Scientist: What is the target?

Colleague: A bacterial VOC family protein, or possibly one domain of it. The site spans several strands and nearby loops, with hydrophobic side chains among charged ones.

Scientist: Here is the target sequence: MLDHTGIGVADVARSAAFYDAALGALGLRRVMQLPEDLGTDGIGYGRDHPIFWIDRFHPHSVKQHTAFAARSRAEVDAFHAAAMAAGGTDNGAPGLRSPATGYPQGYYAAFVLDPDGNNMEAVFRG

And the starting design, a 65-residue minibinder: GLKEYTLPLDYVDKNDKGYVITVKVIADENGEKYKEFARRLFFRLMSARNLEEVRRIVKELLAEQ

The two are predicted to dock like this:
């Protein structure tokens, strides 16, 4: 089981505006934050502990893919709406994905590109 | 010379209670050692599960200076 992961971003404040909204829709919040100072800022999102981090200690990531497990189809819908409102780029509207394209039956997901072009997904499998 | 840097670390526990752990770091004026401390702190915090672990990590890193 994945315990935590993270990505480097070009601008933590800009990405935080996106991730606060997108991950907030999934019930995740900022659990830890290092200050915006001398390029040392970073934010860990989670429920009980940080599971997803953004930072400026690494080169920013582009075209990375992360899928967050949502607890309902409504959460998937809310993730996409909140991410879009916060400046995300649509990469797949909420809906059932087709087994004809390789997805398991009942796979309900949405995809949004973050400010750096990383493909962020919320998925509910029932 | 040496300078005192202040790093306010924000933490929110599982009960939604917020804390600010103010870390004071003595390092060179150019900021390079301070940035290295912040990087080490960041990577250690990725594994922290509660306030006790956060405070322990801070204490250990300060002792390593």
């Amino acid at each position: 089981m994945l315990d935590h992961t993270g990505i480097g971003v070009a601008d933590v404040a800009r990405s935080a505006a996106f991730y606060d909204a997108a991950l907030g829709a999934l019930g995740l919040r900022r659990v830890m934050q290092l200050p915006e100072d001398l390029g040392t800022d970073g934010i860990g999102y989670g429920r009980d502990h940080p599971i997803f981090w953004i930072d400026r200690f690494h080169p920013h990531s582009v075209k990375q893919h992360t899928a967050f497990a949502a607890r309902s189809r409504a959460e998937v819908d809310a993730f996409h709406a909140a991410a879009m409102a916060a400046g995300g780029t649509d990469n797949g509207a909420p809906g059932l994905r087709s087994p004809a394209t390789g997805y398991p039956q009942g796979y309900y997901a949405a995809f949004v590109l973050d400010p750096d072009g990383n493909n962020m997904e919320a998925v509910f499998r029932g | 010379g040496l300078k005192e840097y202040t790093l306010p670390l924000d933490y929110v526990d599982k009960n939604d209670k917020g804390y600010v752990i103010t870390v004071k770091v003595i390092a060179d004026e150019n900021g390079e050692k301070y940035k290295e401390f912040a990087r080490r702190l960041f990577f250690r915090l990725m594994s922290a599960r509660n306030l006790e672990e956060v405070r322990r990590i801070v204490k250990e890193l300060l002792a390593e200076q």

How do they meet?

Colleague: All structures and outcomes here are computed, not measured. The binder's first strand pairs with the target's backbone at Val31 and Gln33, while its first helix covers the target's Leu34, Trp53 and Phe57.

Scientist: What about phenylalanine in place of the binder's Tyr11, and leucine in place of Lys35? They touch the target's Val31 and Met32, and its Leu38 and Thr40, respectively.

Colleague: The variant is about level by the score, so the start remains the running best. Phe11 keeps both contacts, suggesting the hydroxyl is dispensable, while Leu35 loses the target's Thr40.

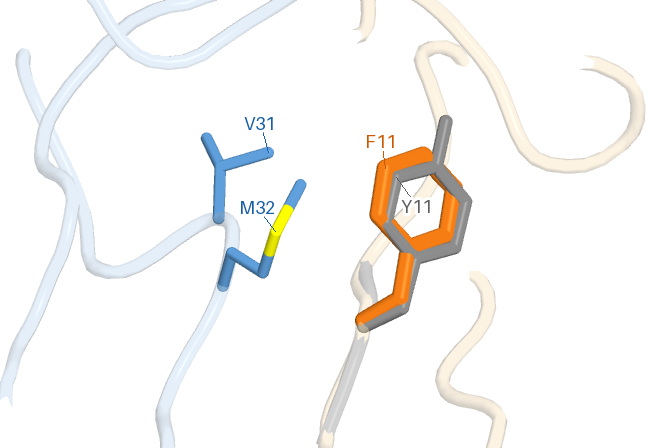
Phenylalanine in place of Tyr11 beside the target's Val31 and Met32, with old side chain gray, new orange and target residues blue. Only one of the repeated predictions is pictured each time, with dashes for its possible hydrogen bonds; the text follows the consensus of the predictions, so the two can differ.

Scientist: And arginine in place of Lys35, with leucine in place of Phe42? That helix phenylalanine lies against the target's Leu34, Trp53, Asp55 and Phe57.

Colleague: This variant is predicted to bind more tightly and becomes the running best. Both positions keep their partners, and the binder's Tyr34, Leu45 and Met46 gain the target's Thr40, Trp53 and Thr5, respectively. The helix may sit closer, though neither mutation alone can be credited.

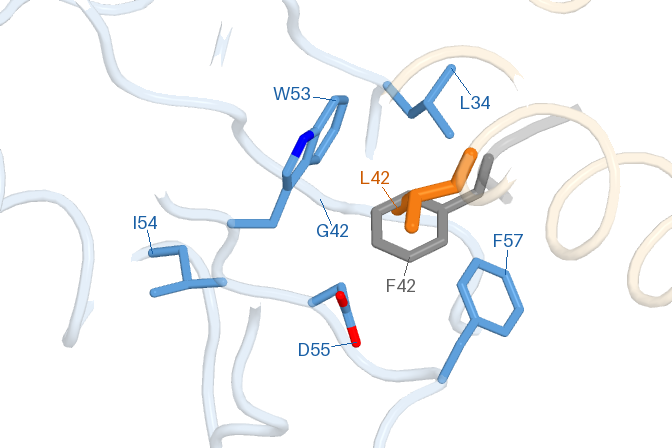
Leucine in place of Phe42, with the target's Leu34, Trp53, Asp55 and Phe57.

Scientist: Valine in place of both Leu7 and Tyr34? The binder's Leu7 touches the target's Pro35, and its Tyr34 touches Thr40 and hydrogen-bonds to Asp37.

Colleague: Far inferior by the score. Val7 only grazes the target's Leu34, and Val34 its Leu38. Both are probably too short for the old contacts.

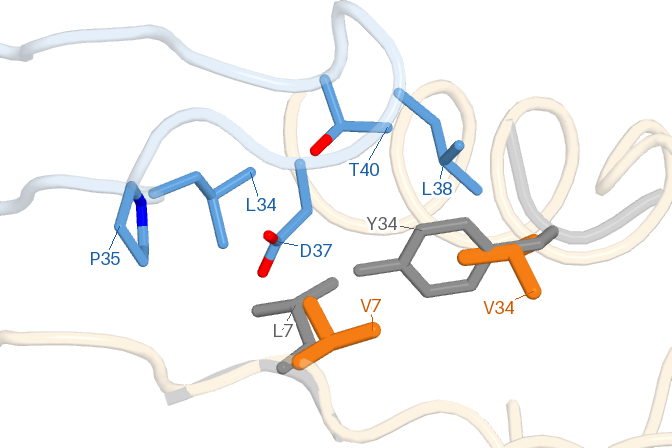
Valines in place of Leu7 and Tyr34, near the target's Pro35, Asp37 and Thr40.

Scientist: Isoleucine in place of Val12, and methionine in place of Leu45? Val12 bonds to the target's Val31 backbone, and Leu45 meets its Met32 and Trp53.

Colleague: Predicted binding is weaker. The backbone bond survives, but Met45 loses the target's Trp53. Branched leucine may fill that space better, though the mutations aren't separated.

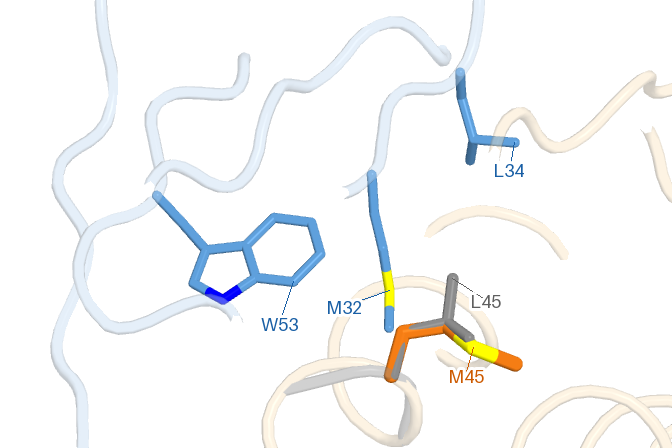
Methionine in place of Leu45, with the target's Met32, Leu34 and Trp53.

Scientist: What of arginine in place of Tyr34, the residue touching the target's Asp37 and Thr40?

Colleague: It is inferior by the score. Arg34 rests against the target's Leu38 and forms no salt bridge with Asp37. Tyrosine's rigid ring may suit this loop better.

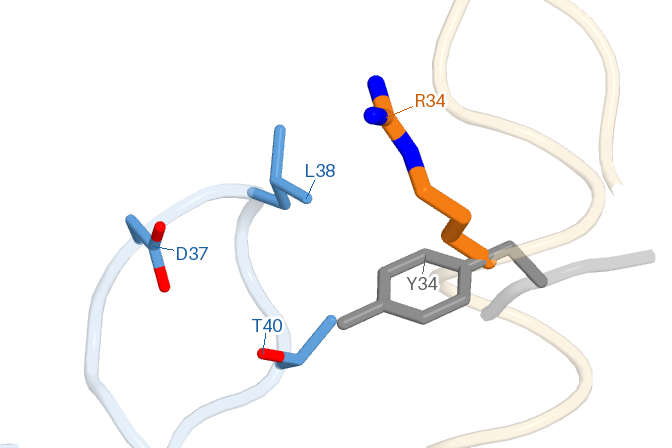
Arginine in place of Tyr34, near the target's Asp37, Leu38 and Thr40.

Scientist: Leucine in place of the binder's Ala38, which faces the target's Thr40 and Phe57?

Colleague: That is predicted to bind more weakly. The leucine keeps both partners, but the binder's Phe43 loses the target's His58, and Met46 loses His4. The extra bulk may displace the helix.

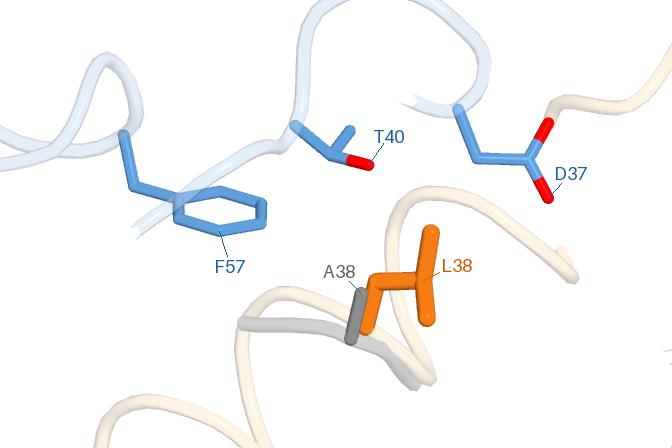
Leucine in place of Ala38, with the target's Asp37, Thr40 and Phe57.

Scientist: And valine in place of Ala38, facing the same pair?

Colleague: Superior by the score, making it the running best. Val38 touches both, although the binder's Tyr34 loses the target's Asp37 and Thr40. Valine plausibly fills a small hydrophobic gap that leucine overfills.

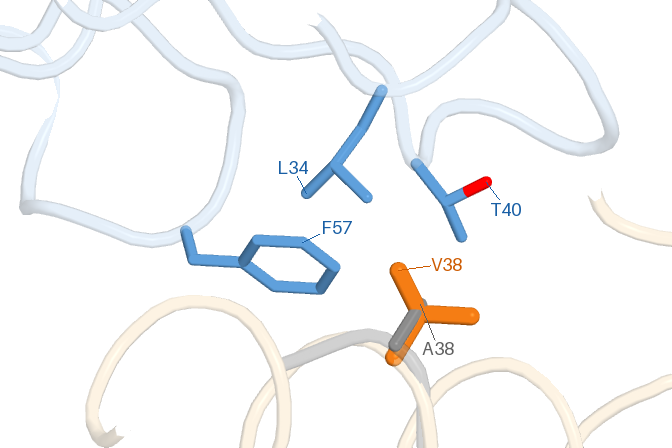
Valine in place of Ala38, with the target's Leu34, Thr40 and Phe57.

Scientist: Suppose phenylalanine returns in place of Leu42, which contacts the target's Leu34, Trp53, Asp55 and Phe57?

Colleague: The variant is predicted to bind more weakly. The ring also reaches the target's His58, but the binder's Leu45 loses Trp53 and Met46 loses Thr5. This isolates leucine's advantage here, which may lie in letting neighbors pack.

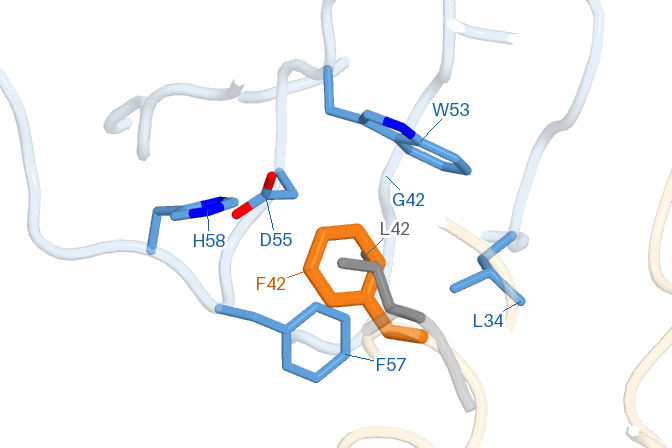
Phenylalanine in place of Leu42, among the target's Leu34, Trp53, Phe57 and His58.

Scientist: Tyrosine in place of Lys14, a binder loop residue lying against the target's Asp48?

Colleague: By the score, it is far inferior. Tyr14 just brushes the target's Arg29 and Asp48. Losing a positive charge beside aspartate probably matters.

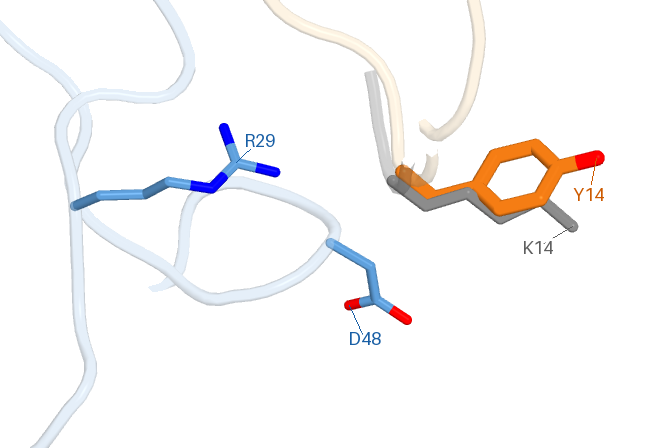
Tyrosine in place of Lys14, near the target's Arg29 and Asp48.

Scientist: Isoleucine in place of Leu42, in that patch around the target's Trp53, plus phenylalanine in place of Arg49? The arginine salt-bridges to the target's Asp3 and touches His49.

Colleague: Weaker binding is predicted. Ile42 keeps its partners and Phe49 keeps the target's His49, but the salt bridge disappears. That is a likely cost, though isoleucine may contribute.

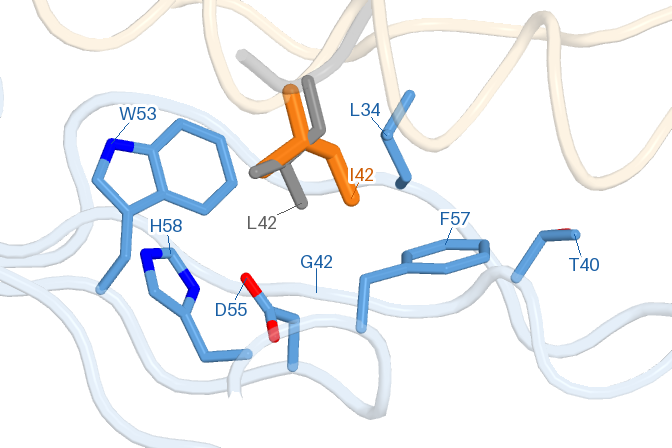
Isoleucine in place of Leu42, with the target's Leu34, Trp53, Asp55 and Phe57.

Scientist: Valine in place of Leu7, with leucine in place of Phe43? They touch the target's Pro35 and His58, respectively.

Colleague: This variant is inferior by the score. Val7 still reaches the proline, but Leu43 scarcely meets the histidine, perhaps for want of an aromatic face.

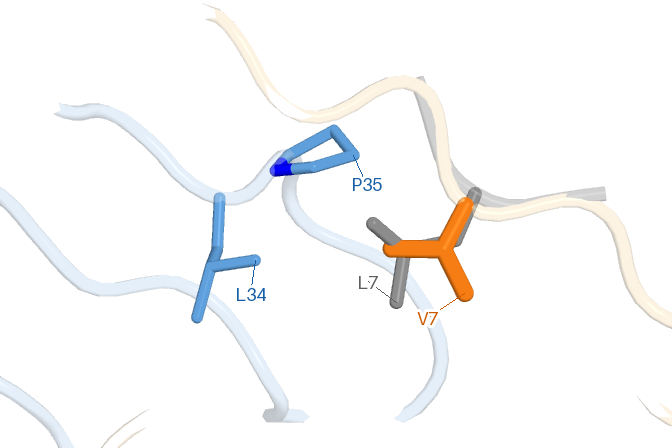
Valine in place of Leu7, beside the target's Leu34 and Pro35.

Scientist: Histidine in place of Tyr11, and glutamate in place of Leu41? Tyr11 covers the target's Val31 and Met32, while Leu41 grazes its Leu34.

Colleague: It is predicted to bind far more weakly, and no reliable arrangement emerges, so contacts can't explain it. Adding polarity near hydrophobic residues is a possible cause.

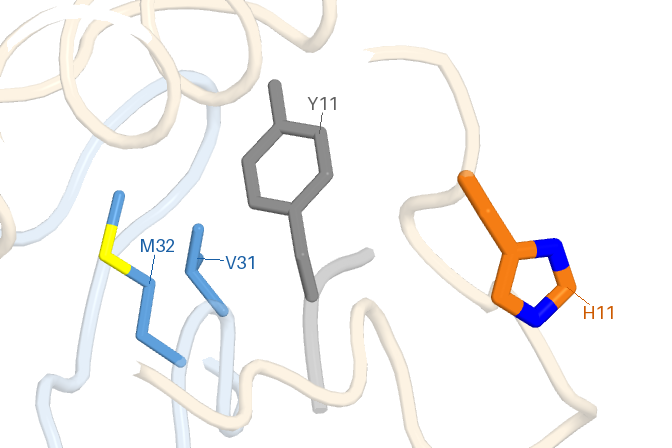
Histidine in place of Tyr11, overlaid on the earlier design's pose, beside the target's Val31 and Met32.

Scientist: Glycine in place of Leu9, and leucine in place of Ala48? Leu9 rests on the target's Leu34, and Ala48 lightly touches its Met32, His49 and Pro50.

Colleague: Far inferior by the score, with the binder's placement again uncertain. Glycine could loosen the strand, or leucine could crowd the loop.

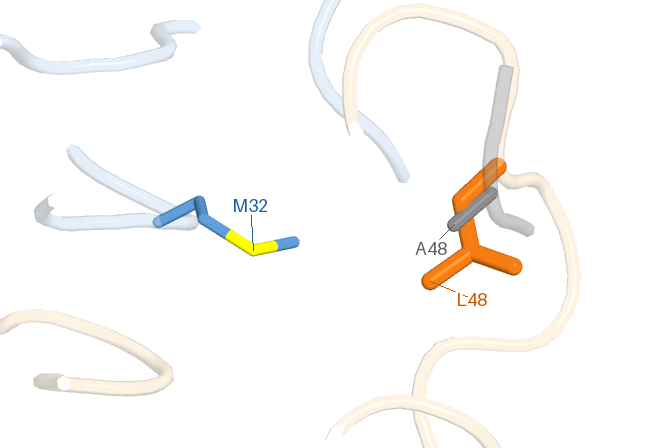
Leucine in place of Ala48, near the target's Met32.

Scientist: What about glutamate in place of Ala48, beside those same three target residues?

Colleague: Much weaker binding is predicted. Glu48 still makes only slight contact, while the binder's Leu45 loses the target's Trp53 and Met46 loses its backbone bond to His4. There may be little room for a larger residue, especially a charged one.

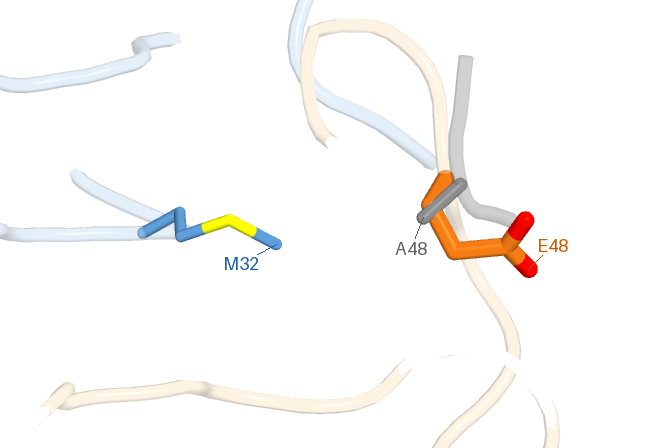
Glutamate in place of Ala48, near the target's Met32.

Scientist: Glycine in place of Arg35, which lies along the target's Leu38 and Thr40?

Colleague: The variant is far inferior by the score. Gly35 hardly reaches Thr40, and the binder's Phe43 and Met46 each lose a contact. Glycine removes the packing surface and probably destabilizes the helix.

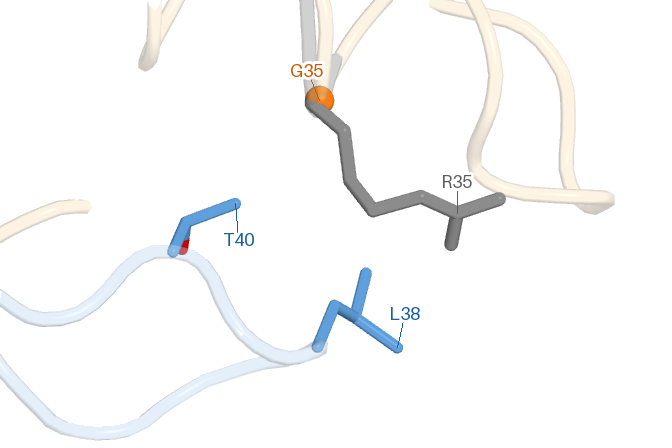
Glycine in place of Arg35, near the target's Leu38 and Thr40.

Scientist: Isoleucine in place of Leu45, with leucine in place of Ala48? Leu45 touches the target's Met32 and Trp53, and Ala48 skims Met32, His49 and Pro50.

Colleague: That is predicted to bind far more weakly. Both keep their partners, but the binder's Met46 loses the target's Thr5 and shifts its backbone bond from His4 to Trp53. Crowding at binder position 48 would fit, though isoleucine may share the blame.

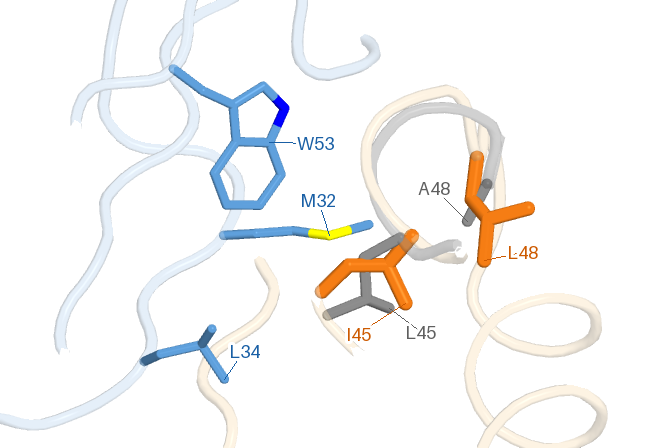
Isoleucine in place of Leu45 and leucine in place of Ala48, with the target's Met32, Leu34 and Trp53.

Scientist: Alanine in place of Tyr11, and leucine in place of Asp13? Tyr11 covers the target's Val31 and Met32, and Asp13 makes a backbone hydrogen bond with its Arg29.

Colleague: Far inferior by the score. Ala11 barely reaches that hydrophobic pair. Leu13 now touches it but loses the hydrogen bond, and apparently cannot make up for the missing ring.

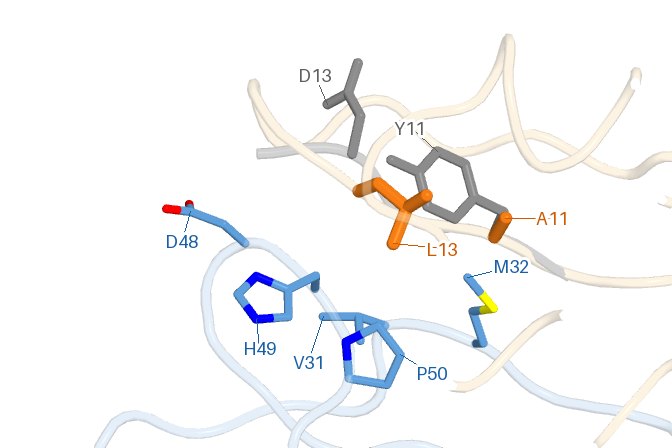
Alanine in place of Tyr11 and leucine in place of Asp13, near the target's Val31 and Met32.

Scientist: Which design is best overall?

Colleague: The one carrying Arg35, Val38 and Leu42. It is predicted to bind far more tightly than the start, with a confidently modelled interface. Its sequence is: GLKEYTLPLDYVDKNDKGYVITVKVIADENGEKYREFVRRLLFRLMSARNLEEVRRIVKELLAEQ

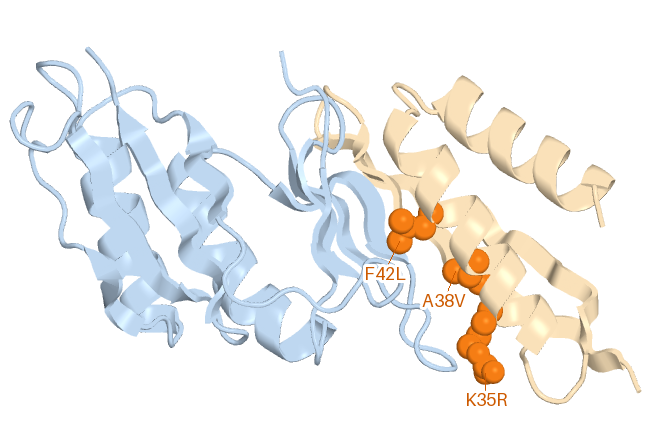
The final complex, target pale blue and binder pale orange, with side chains that differ from the start as orange spheres.

Scientist: So what does this target want from a binder?

Colleague: The predictions favor a strand paired with the target's Val31 and Gln33, with leucines at binder positions 7 and 9 and an aromatic ring at 11. On the binder's helix, they favor a long side chain at 35, valine at 38, and leucines at 42 and 45 against the target's Trp53, with Tyr34, Phe43 and Met46 retained. Around the rim, the binder's Lys14, Asp16 and Arg49 complement the target's Asp48, Arg29 and Asp3.

They disfavor enlarging the binder's Ala48, overfilling positions 38 or 42, putting glycine in the contacting strand or helix, and trading rim charges for aromatic rings. Some of these lessons rest on paired mutations and are less certain.